The target is deoxyxylulose-5-phosphate synthase.

Target sequence: MSHGKTSYVCLPCRASYKQPYDRDRPHRTCPRCAEPLIHVGSAFAAPPRRDIAAWRALSVLLHAGVRFHSSCCGGPGYRPRTLREVRERMAYARRTGEPFARALVRYDVP

Starting binder sequence: FERYERLLRERMDIALAHALADESSNAERLAVVLLEVAHDEVVEEVERELGGEEAERMKRRVRRVFERLKREYMREFRRRRQ

Predicted starting complex, target first:
């Protein structure tokens, strides 16, 4: 890994932290509120803290199990950044029966 | 106002269905955030259709109904996940 750092987020605080990854100690806590941090991945760019809608979209992704890891084949691929994109993919999953997490990362949803 | 409450219920039903289909340990947190997305969608519709003080009054009314419905939807979610 370049730098050896990865991103963790605190959804209640809308904060991100870059910290060294340690697979033997995956659980981290937020220094502001003591809630558990979510490991999001090294290919992550946090939205501005005041952008509530963007953080809500991120919350949907993270709770659905979507992450932002860099892989040997490049970055994580498409990830929605807006609630509009998230809602479009929810509708797609509903009408097609596709699993929600898979639908969330589809580049196109006709 | 009845149209906005109907829209809110429709969107919250969809949110609950997605959360119930999720088998992961995060399903309850997913349910909460999807319900909040449903509320945001209705607020956006209010902002598109109304303006000024009328929109602000309607958004407050929609929020009050949403908070009541959220408690009902989360009880149903937990009941069905037992």
């Amino acid at each position: 890994m370049s730098h050896g750092k990865t991103s963790y987020v605190c959804l209640p605080c809308r904060a991100s932290y870059k910290q060294p990854y340690d697979r033997d100690r995956p659980h981290r806590t937020c220094p502001r509120c003591a809630e558990p941090l979510i490991h999001v991945g090294s290919a992550f760019a946090a939205p501005p803290r005041r952008d509530i809608a963007a953080w809500r979209a991120l919350s949907v992704l993270l709770h659905a199990g979507v992450r932002f890891h860099s892989s040997c084949c490049g970055g994580p691929g498409y990830r929605p950044r807006t609630l509009r994109e998230v809602r479009e993919r929810m509708a797609y999953a509903r009408r097609t029966g596709e699993p929600f997490a898979r639908a969330l990362v589809r580049y196109d949803v006709p | 106002f009845e149209r906005y409450e109907r829209l809110l219920r429709e969107r919250m039903d969809i949110a609950l269905a997605h959360a119930l289909a999720d088998e992961s340990s995060n399903a309850e947190r997913l349910a909460v955030v999807l319900l909040e997305v449903a509320h945001d969608e209705v607020v956006e519709e209010v902002e598109r259709e109304l303006g000024g003080e009328e929109a602000e009054r309607m958004k407050r009314r929609v929020r009050r109904v949403f908070e009541r419905l959220k408690r009902e939807y989360m009880r149903e979610f937990r009941r069905r996940r037992q």

All structures and binding outcomes described here are computed predictions, not measurements.

## Round 1: Arg29Lys/Glu41Phe

Both substitutions fall on the binder's second helix, where Arg29 rests against target His63 and Glu41 forms a salt bridge with target Arg87. The variant is predicted to bind more tightly than the starting design and becomes the incumbent.

Lys29 keeps the positive charge and the His63 contact, while Phe41 lies against Arg87 without the salt bridge. An aromatic ring can pair well with arginine, but this round cannot tell us which substitution helps.

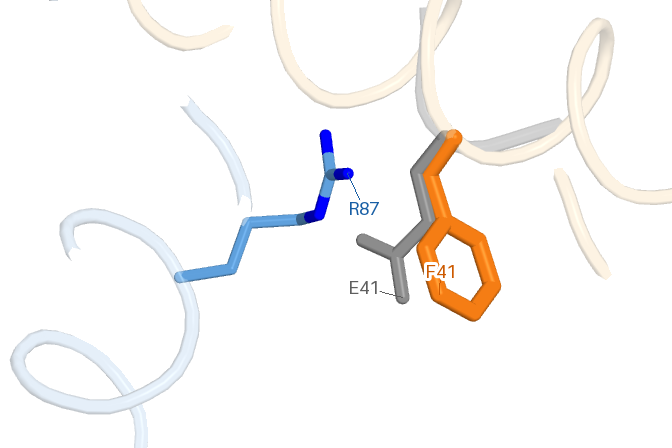
Glu41Phe beside target Arg87, with the old side chain in gray, the new one in orange and the target in blue. Only one of the repeated predictions is pictured each time, with dashes for its possible hydrogen bonds; the text goes by what most predictions agree on, which may be fewer bonds.

## Round 2: Val33Asp

Binder Val33, on the second helix, touches target Ser59, Val60 and His63. With aspartate here, the design is predicted to bind more tightly, and the substitution is carried forward.

Asp33 hydrogen-bonds to Ser59 and His63, forms a salt bridge with target Arg56 and stays against Val60. The likely benefit is that a carboxylate satisfies polar groups that valine could only cover. This apparently outweighs two losses: the contact of binder Val37 with target Leu83, and the salt bridge from binder Asp40 to Arg56.

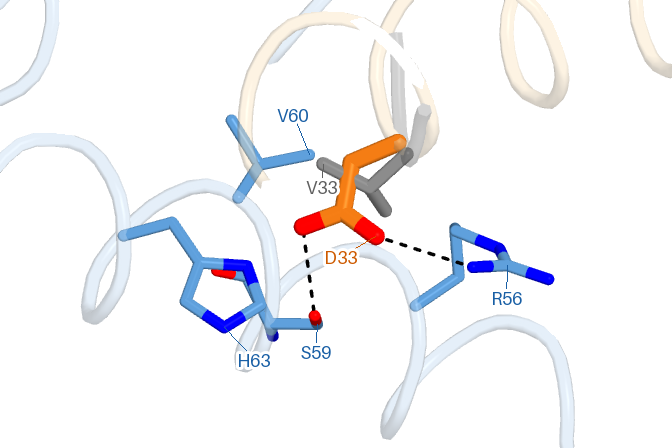
Val33Asp among target Arg56, Ser59, Val60 and His63.

## Round 3: Lys29Leu/Asp33Asn/Glu36Asp

Along the binder's second helix, Lys29 touches target His63, Asp33 bonds to target Arg56, Ser59 and His63, and Glu36 leans on Arg56. The triple variant is predicted to bind far more weakly than the incumbent.

It has no reliable placement on the target, so there are no new contacts to read. Removing the charge at position 33 is a plausible cause, though the other two substitutions could matter as much.

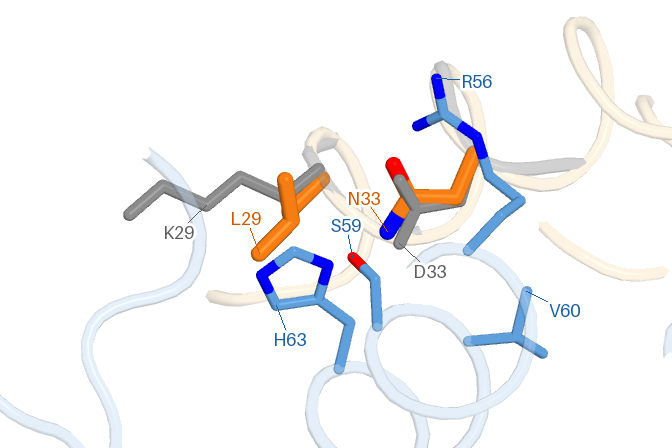
Asp33Asn and Lys29Leu, overlaid on the earlier design's pose, with target Arg56, Ser59, Val60 and His63.

## Round 4: Arg11Tyr

Arg11, on the binder's first helix, sits close to the like charge of target Arg87. Predicted binding is much weaker with tyrosine, so arginine stays.

Tyr11 only grazes Arg87, and binder Val37 loses its contact with that residue. Removing a repulsion might be expected to help, and these small changes do not explain so large a drop.

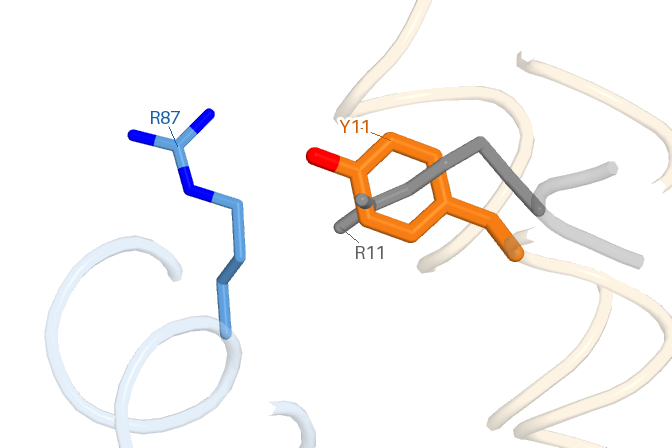
Arg11Tyr near target Arg87.

## Round 5: Asp33Ala

Alanine removes the binder carboxylate that engages target Arg56, Ser59 and His63. This design is predicted to bind more weakly, and the incumbent keeps Asp33.

Ala33 touches only target Val60. Nearby, binder Glu36 gains a salt bridge to Arg56, binder Asp40 settles against the same arginine, and binder Val37 reaches target Leu83. These gains seem insufficient to replace the aspartate's polar bonds.

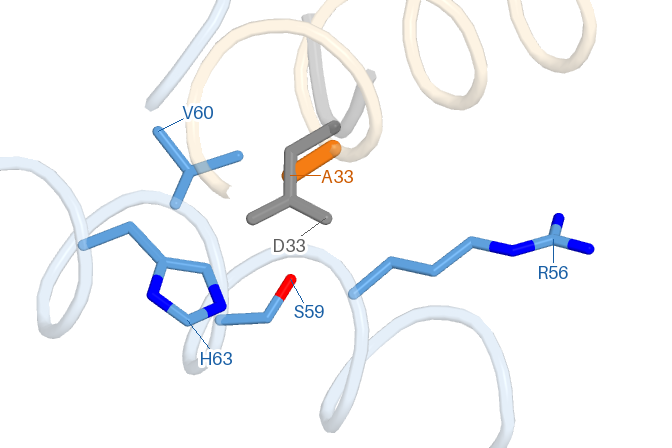
Asp33Ala with target Arg56, Ser59, Val60 and His63.

## Round 6: Ala15Trp/Asp22Phe/Leu34Trp

Binder Ala15, on the first helix, just brushes target Met90, and Asp22, in the binder's loop, does the same to target Ala64. Leu34, on the second helix, nestles against target Val60, Met90 and Phe100. With three aromatics in their place, the binder is predicted to bind far more weakly and is set aside.

No dependable bound arrangement emerges. The rings may be too bulky for the helices to seat against the target, but their individual effects cannot be separated.

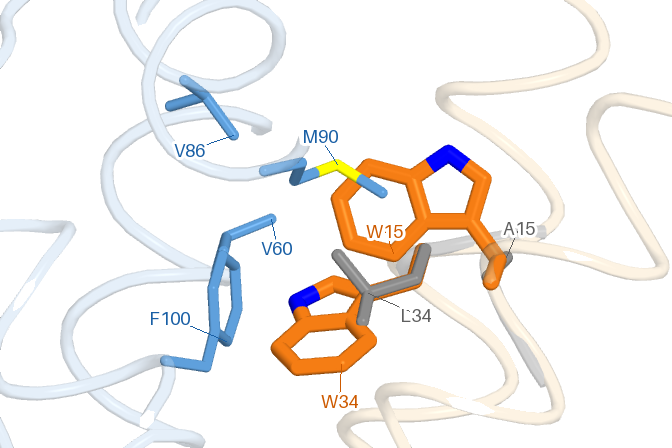
Leu34Trp and Ala15Trp, superposed on the earlier design's pose, with target Val60, Val86, Met90 and Phe100.

## Round 7: Ile14Glu/His18Thr/Phe41Glu

On the binder's first helix, Ile14 touches target Arg94, while His18 contacts target Met90, Ala93 and Arg94 and hydrogen-bonds to the Met90 backbone. Binder Phe41 lies against target Arg87. The combination is predicted to bind more tightly, and all three substitutions enter the incumbent.

Glu14 adds a salt bridge to Arg94, Glu41 restores the one to Arg87, and binder Arg11 is no longer close to Arg87. Thr18 gives up the backbone bond and fits against Met90 and target Phe100. Either better charge pairing or a better fit at position 18 could account for the gain.

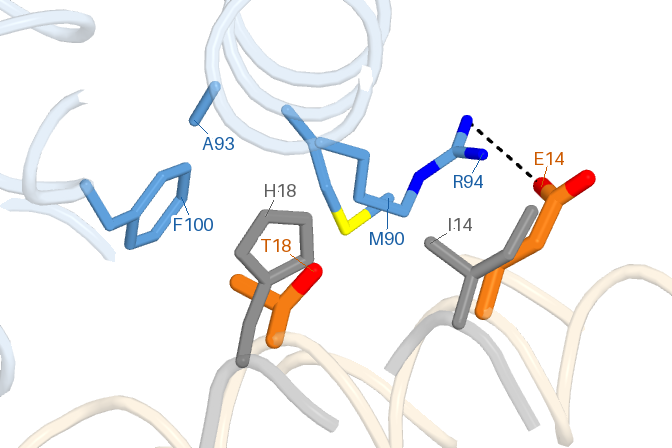
His18Thr and Ile14Glu with target Met90, Ala93, Arg94 and Phe100.

## Round 8: Thr18His

Binder Thr18, which contacts target Met90 and Phe100, returns to histidine on its own. The reversion is predicted to bind more weakly, so threonine is retained.

His18 recovers the hydrogen bond to the Met90 backbone and touches target Met90, Ala93 and Phe100. The added contacts bring no advantage, perhaps because the smaller threonine fits this nonpolar patch more comfortably. The comparison supports a contribution from Thr18 in round 7.

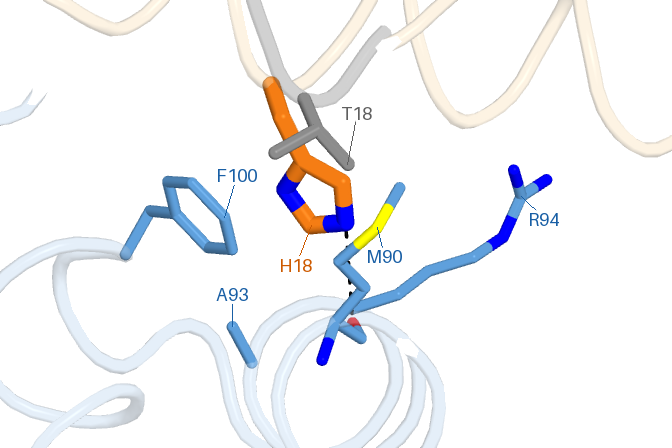
Thr18His beside target Met90, Ala93, Arg94 and Phe100.

## Round 9: Thr18His/Asp33Ala/Glu41Phe

In the incumbent, Thr18 meets target Met90 and Phe100, and Glu41 pairs with target Arg87. Binder Asp33 now hydrogen-bonds to target Ser59, His63 and the backbone of Val60. Replacing all three gives much weaker predicted binding.

His18 again bonds to the Met90 backbone, Ala33 keeps only a Val60 contact, and Phe41 touches Arg87 without a salt bridge. The first two substitutions are each unfavorable alone, so their costs probably accumulate.

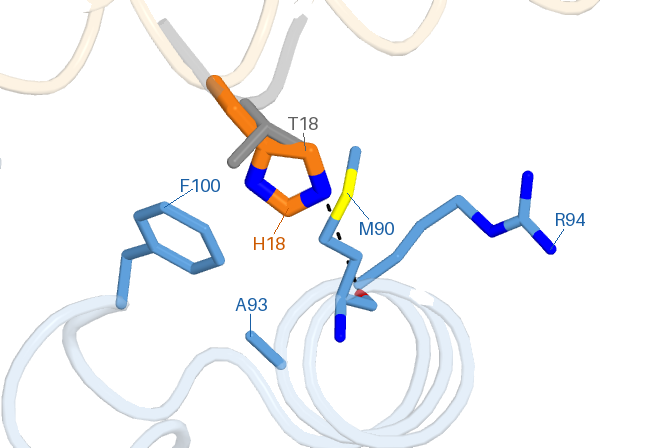
The Thr18His substitution of this variant, with target Met90, Ala93, Arg94 and Phe100.

## Round 10: Asn26Ser/Lys29Gln/Leu34Trp

Asn26, in the binder's loop, and nearby Lys29 both touch target His63, while binder Leu34 sits against target Val60, Met90 and Phe100. The variant is predicted to bind far more weakly, leaving the incumbent in place.

Its position on the target is uncertain. It shares Leu34Trp with round 6, which suggests that tryptophan crowds this patch, although neither round tests that substitution alone.

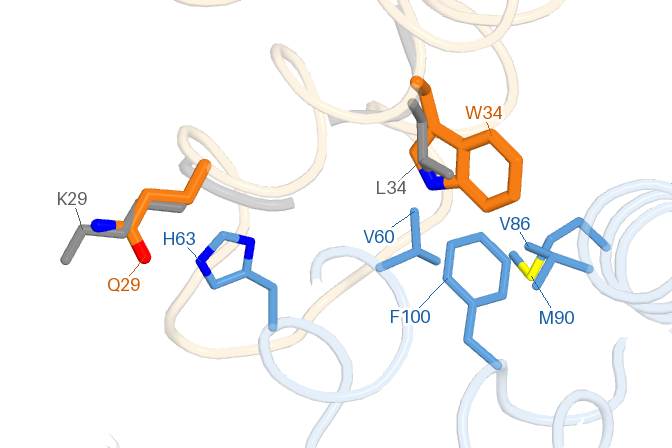
Leu34Trp and Lys29Gln with target Val60, His63, Val86, Met90 and Phe100.

## Round 11: Glu41Phe

Binder Glu41 lies along target Arg87 and forms a salt bridge with it. With phenylalanine, the design is predicted to bind about as tightly as before, and the incumbent keeps glutamate.

Phe41 preserves the Arg87 contact, so ring packing may roughly compensate for the lost charge pair. This hints that Lys29 matters in round 1, though the surrounding sequence differs.

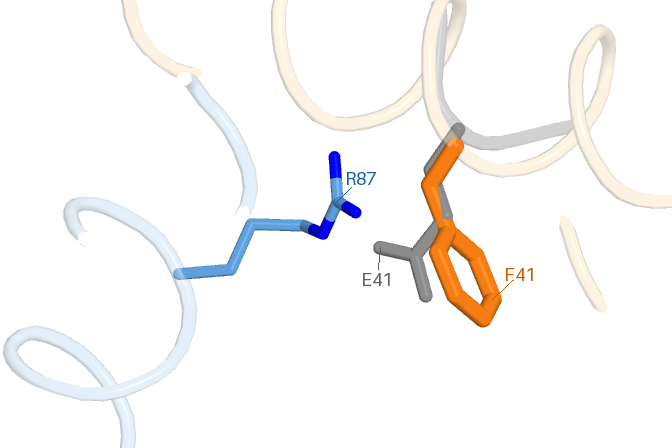
Glu41Phe against target Arg87.

## Round 12: Val37Thr

Val37, on the binder's second helix, contacts target Arg56, Leu83 and Arg87. Threonine has nearly the same shape, with a hydroxyl replacing one methyl. The variant is predicted to bind more weakly and is not kept.

Thr37 retains only Leu83. Binder Glu44 loses its salt bridge to Arg87, binder Arg11 moves against that like charge, and binder Glu14 loses its packing with target Arg94. A hydroxyl probably suits the leucine and the nonpolar arginine stems less well than a methyl does.

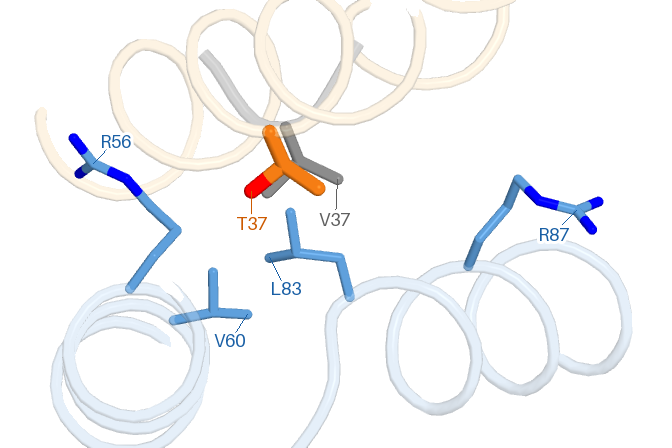
Val37Thr among target Arg56, Val60, Leu83 and Arg87.

## Round 13: Thr18Tyr/Asn26Ser/Glu41Tyr

Binder Thr18 touches target Met90 and Phe100, Asn26 touches target His63, and Glu41 pairs with target Arg87. Together, the substitutions make predicted binding far weaker.

Tyr18 hydrogen-bonds to the backbones of target Met90 and Arg94 but leaves Phe100, and Ser26 bonds to the His63 backbone. Tyr41 rests on Arg87 without a salt bridge, while binder Arg11 approaches the like charge of Arg94. A large ring at position 18 may again fit poorly despite its hydrogen bonds, but its effect is not isolated.

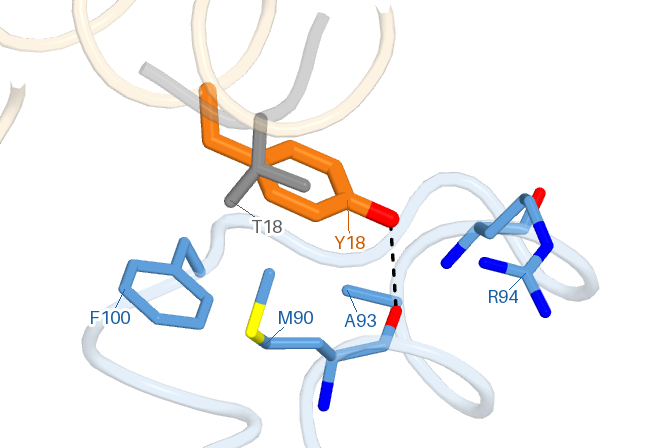
Thr18Tyr with target Met90, Ala93, Arg94 and Phe100.

## Round 14: Glu14Asp/Leu30Phe/Glu41Arg

Binder Glu14 and Glu41 form salt bridges with target Arg94 and Arg87, respectively. Leu30, on the binder's second helix, lies among target Val60, His63, Ala64 and Phe100. This variant is predicted to bind much more weakly.

The binder is modelled in a different pose. Phe30 meets target Leu83, Val86, Arg87 and Met90, while Asp14 and Arg41 both reach His63, the latter near the positive charge of target Arg67. Extra bulk at position 30 and charge reversal at 41 could each disfavor the original arrangement.

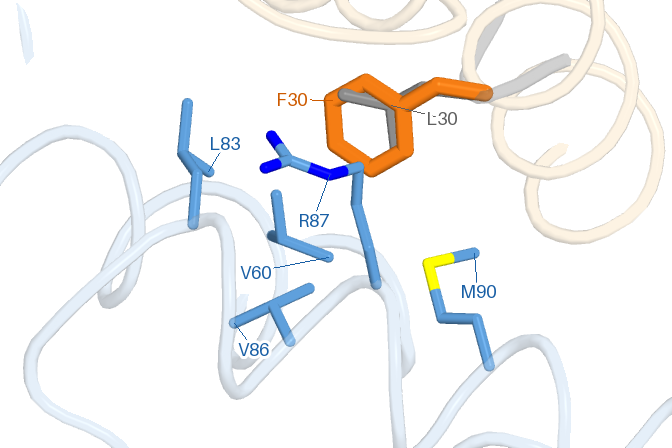
Leu30Phe, with the old binder overlaid on the new pose, beside target Val60, Leu83, Val86, Arg87 and Met90.

## Round 15: Leu34Lys

Binder Leu34 contacts target Val60, Met90 and Phe100. With lysine as the only change, the design is predicted to bind far more weakly, and leucine stays.

No trustworthy pose is obtained. Burying a charge against these nonpolar side chains would strip away its water without supplying a partner, which is the likely cost.

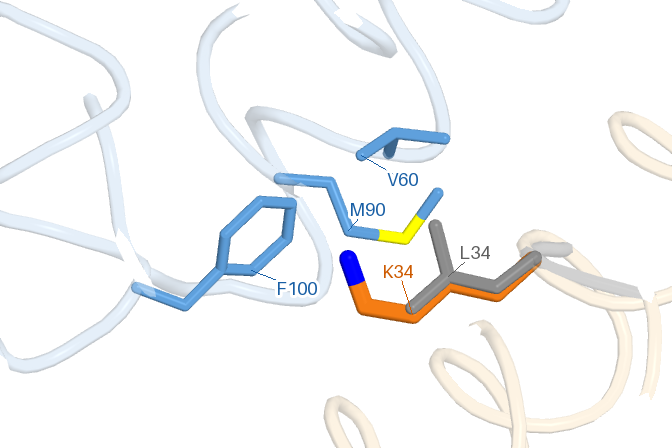
Leu34Lys, placed on the earlier design's pose, with target Val60, Met90 and Phe100.

## Round 16: Glu14Ile/Glu41Phe

These substitutions replace the binder glutamates that pair with target Arg94 and Arg87. Predicted binding is essentially unchanged, and the incumbent stands.

Ile14 and Phe41 still lie against their respective arginines. Binder Ser24 gains a hydrogen bond to the backbone of target His63, binder Thr18 loses contact with target Met90, and binder Arg11 nears Arg87. The two salt bridges appear replaceable, which points to Thr18 as the main contributor in round 7.

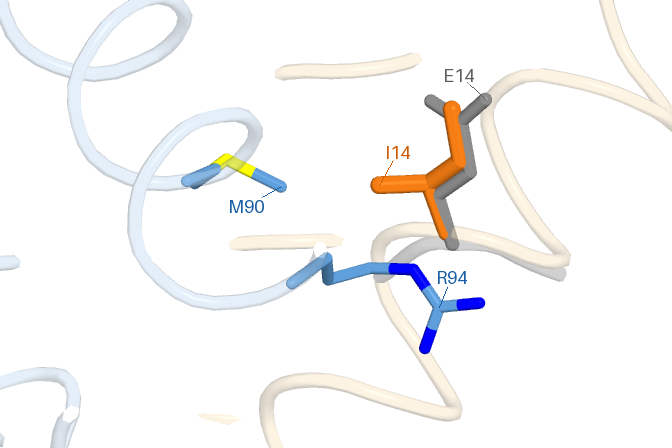
Glu14Ile near target Met90 and Arg94.

## Round 17: Glu14Trp/Leu30Glu/Val37Ile

Binder Glu14 pairs with target Arg94, Leu30 contacts target Val60, His63, Ala64 and Phe100, and Val37 meets target Arg56, Leu83 and Arg87. The variant is predicted to bind much more weakly than the incumbent.

It cannot be placed on the target with any certainty. A carboxylate in the largely nonpolar surroundings of position 30 is the most obvious suspect, although added bulk at 14 or 37 may contribute.

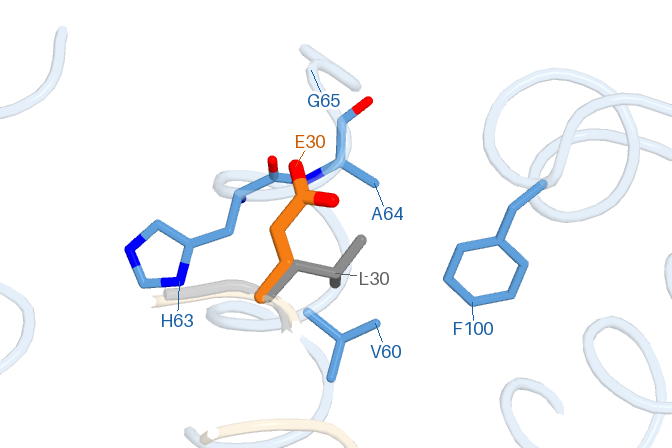
Leu30Glu, overlaid on the earlier design's pose, with target Val60, His63, Ala64, Gly65 and Phe100.

## Round 18: Ser24Phe/Asp33His

Ser24, in the binder's loop, makes only glancing contact with target His63. Binder Asp33 hydrogen-bonds to target Ser59, His63 and the Val60 backbone. The double variant is predicted to bind far more weakly and is dropped.

Phe24 reaches target Ala64 and Phe100. His33 hydrogen-bonds to target Arg56 and touches Ser59 and His63 without bonding to them. Loss of the aspartate's network would fit round 5, though Phe24 may share responsibility.

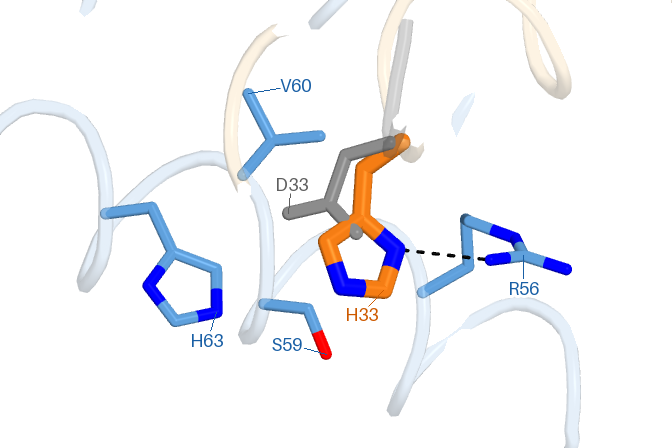
Asp33His with target Arg56, Ser59, Val60 and His63.

## The best design and what the target favors

The best design of the series is the incumbent from round 7: FERYERLLRERMDEALATALADESSNAEKLAVDLLEVAHDEVVEEVERELGGEEAERMKRRVRRVFERLKREYMREFRRRRQ

It differs from the start by Ile14Glu/His18Thr/Arg29Lys/Val33Asp and is predicted to bind far more tightly, with a confidently modelled interface.

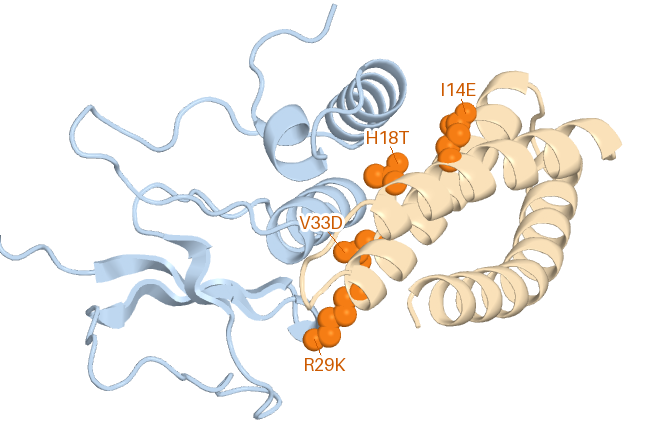
The whole final complex, with the target in pale blue, the binder in pale orange and the side chains that differ from the start as orange spheres.

The predictions favor a core of medium-sized aliphatic side chains on the binder's second helix. Leu30 and Leu34 cover the target patch around Val60, Met90 and Phe100, and Val37 fits among target Arg56, Leu83 and Arg87. Beside this core, the best-supported choices are aspartate at binder position 33, hydrogen-bonded to target Ser59 and His63, and a compact threonine at 18, against Met90 and Phe100.

At the edges, binder Glu14, Asp40, Glu41 and Glu44 pair with target Arg94, Arg56 and Arg87, although isoleucine at 14 and phenylalanine at 41 do about as well. Lys29 is carried in the best design without having been tested alone, and arginine is strongly preferred to tyrosine at binder position 11 for reasons that remain unclear.

The predictions argue against lysine at binder position 34, a hydroxyl at 37, histidine at 18 and loss of the carboxylate at 33. Combined substitutions also warn, less directly, against large aromatics at 18, 30 or 34 and a charge at 30. Overall they favor a snug nonpolar center with well-matched polar groups beside it, and extra contacts from a larger side chain are no assurance of tighter predicted binding.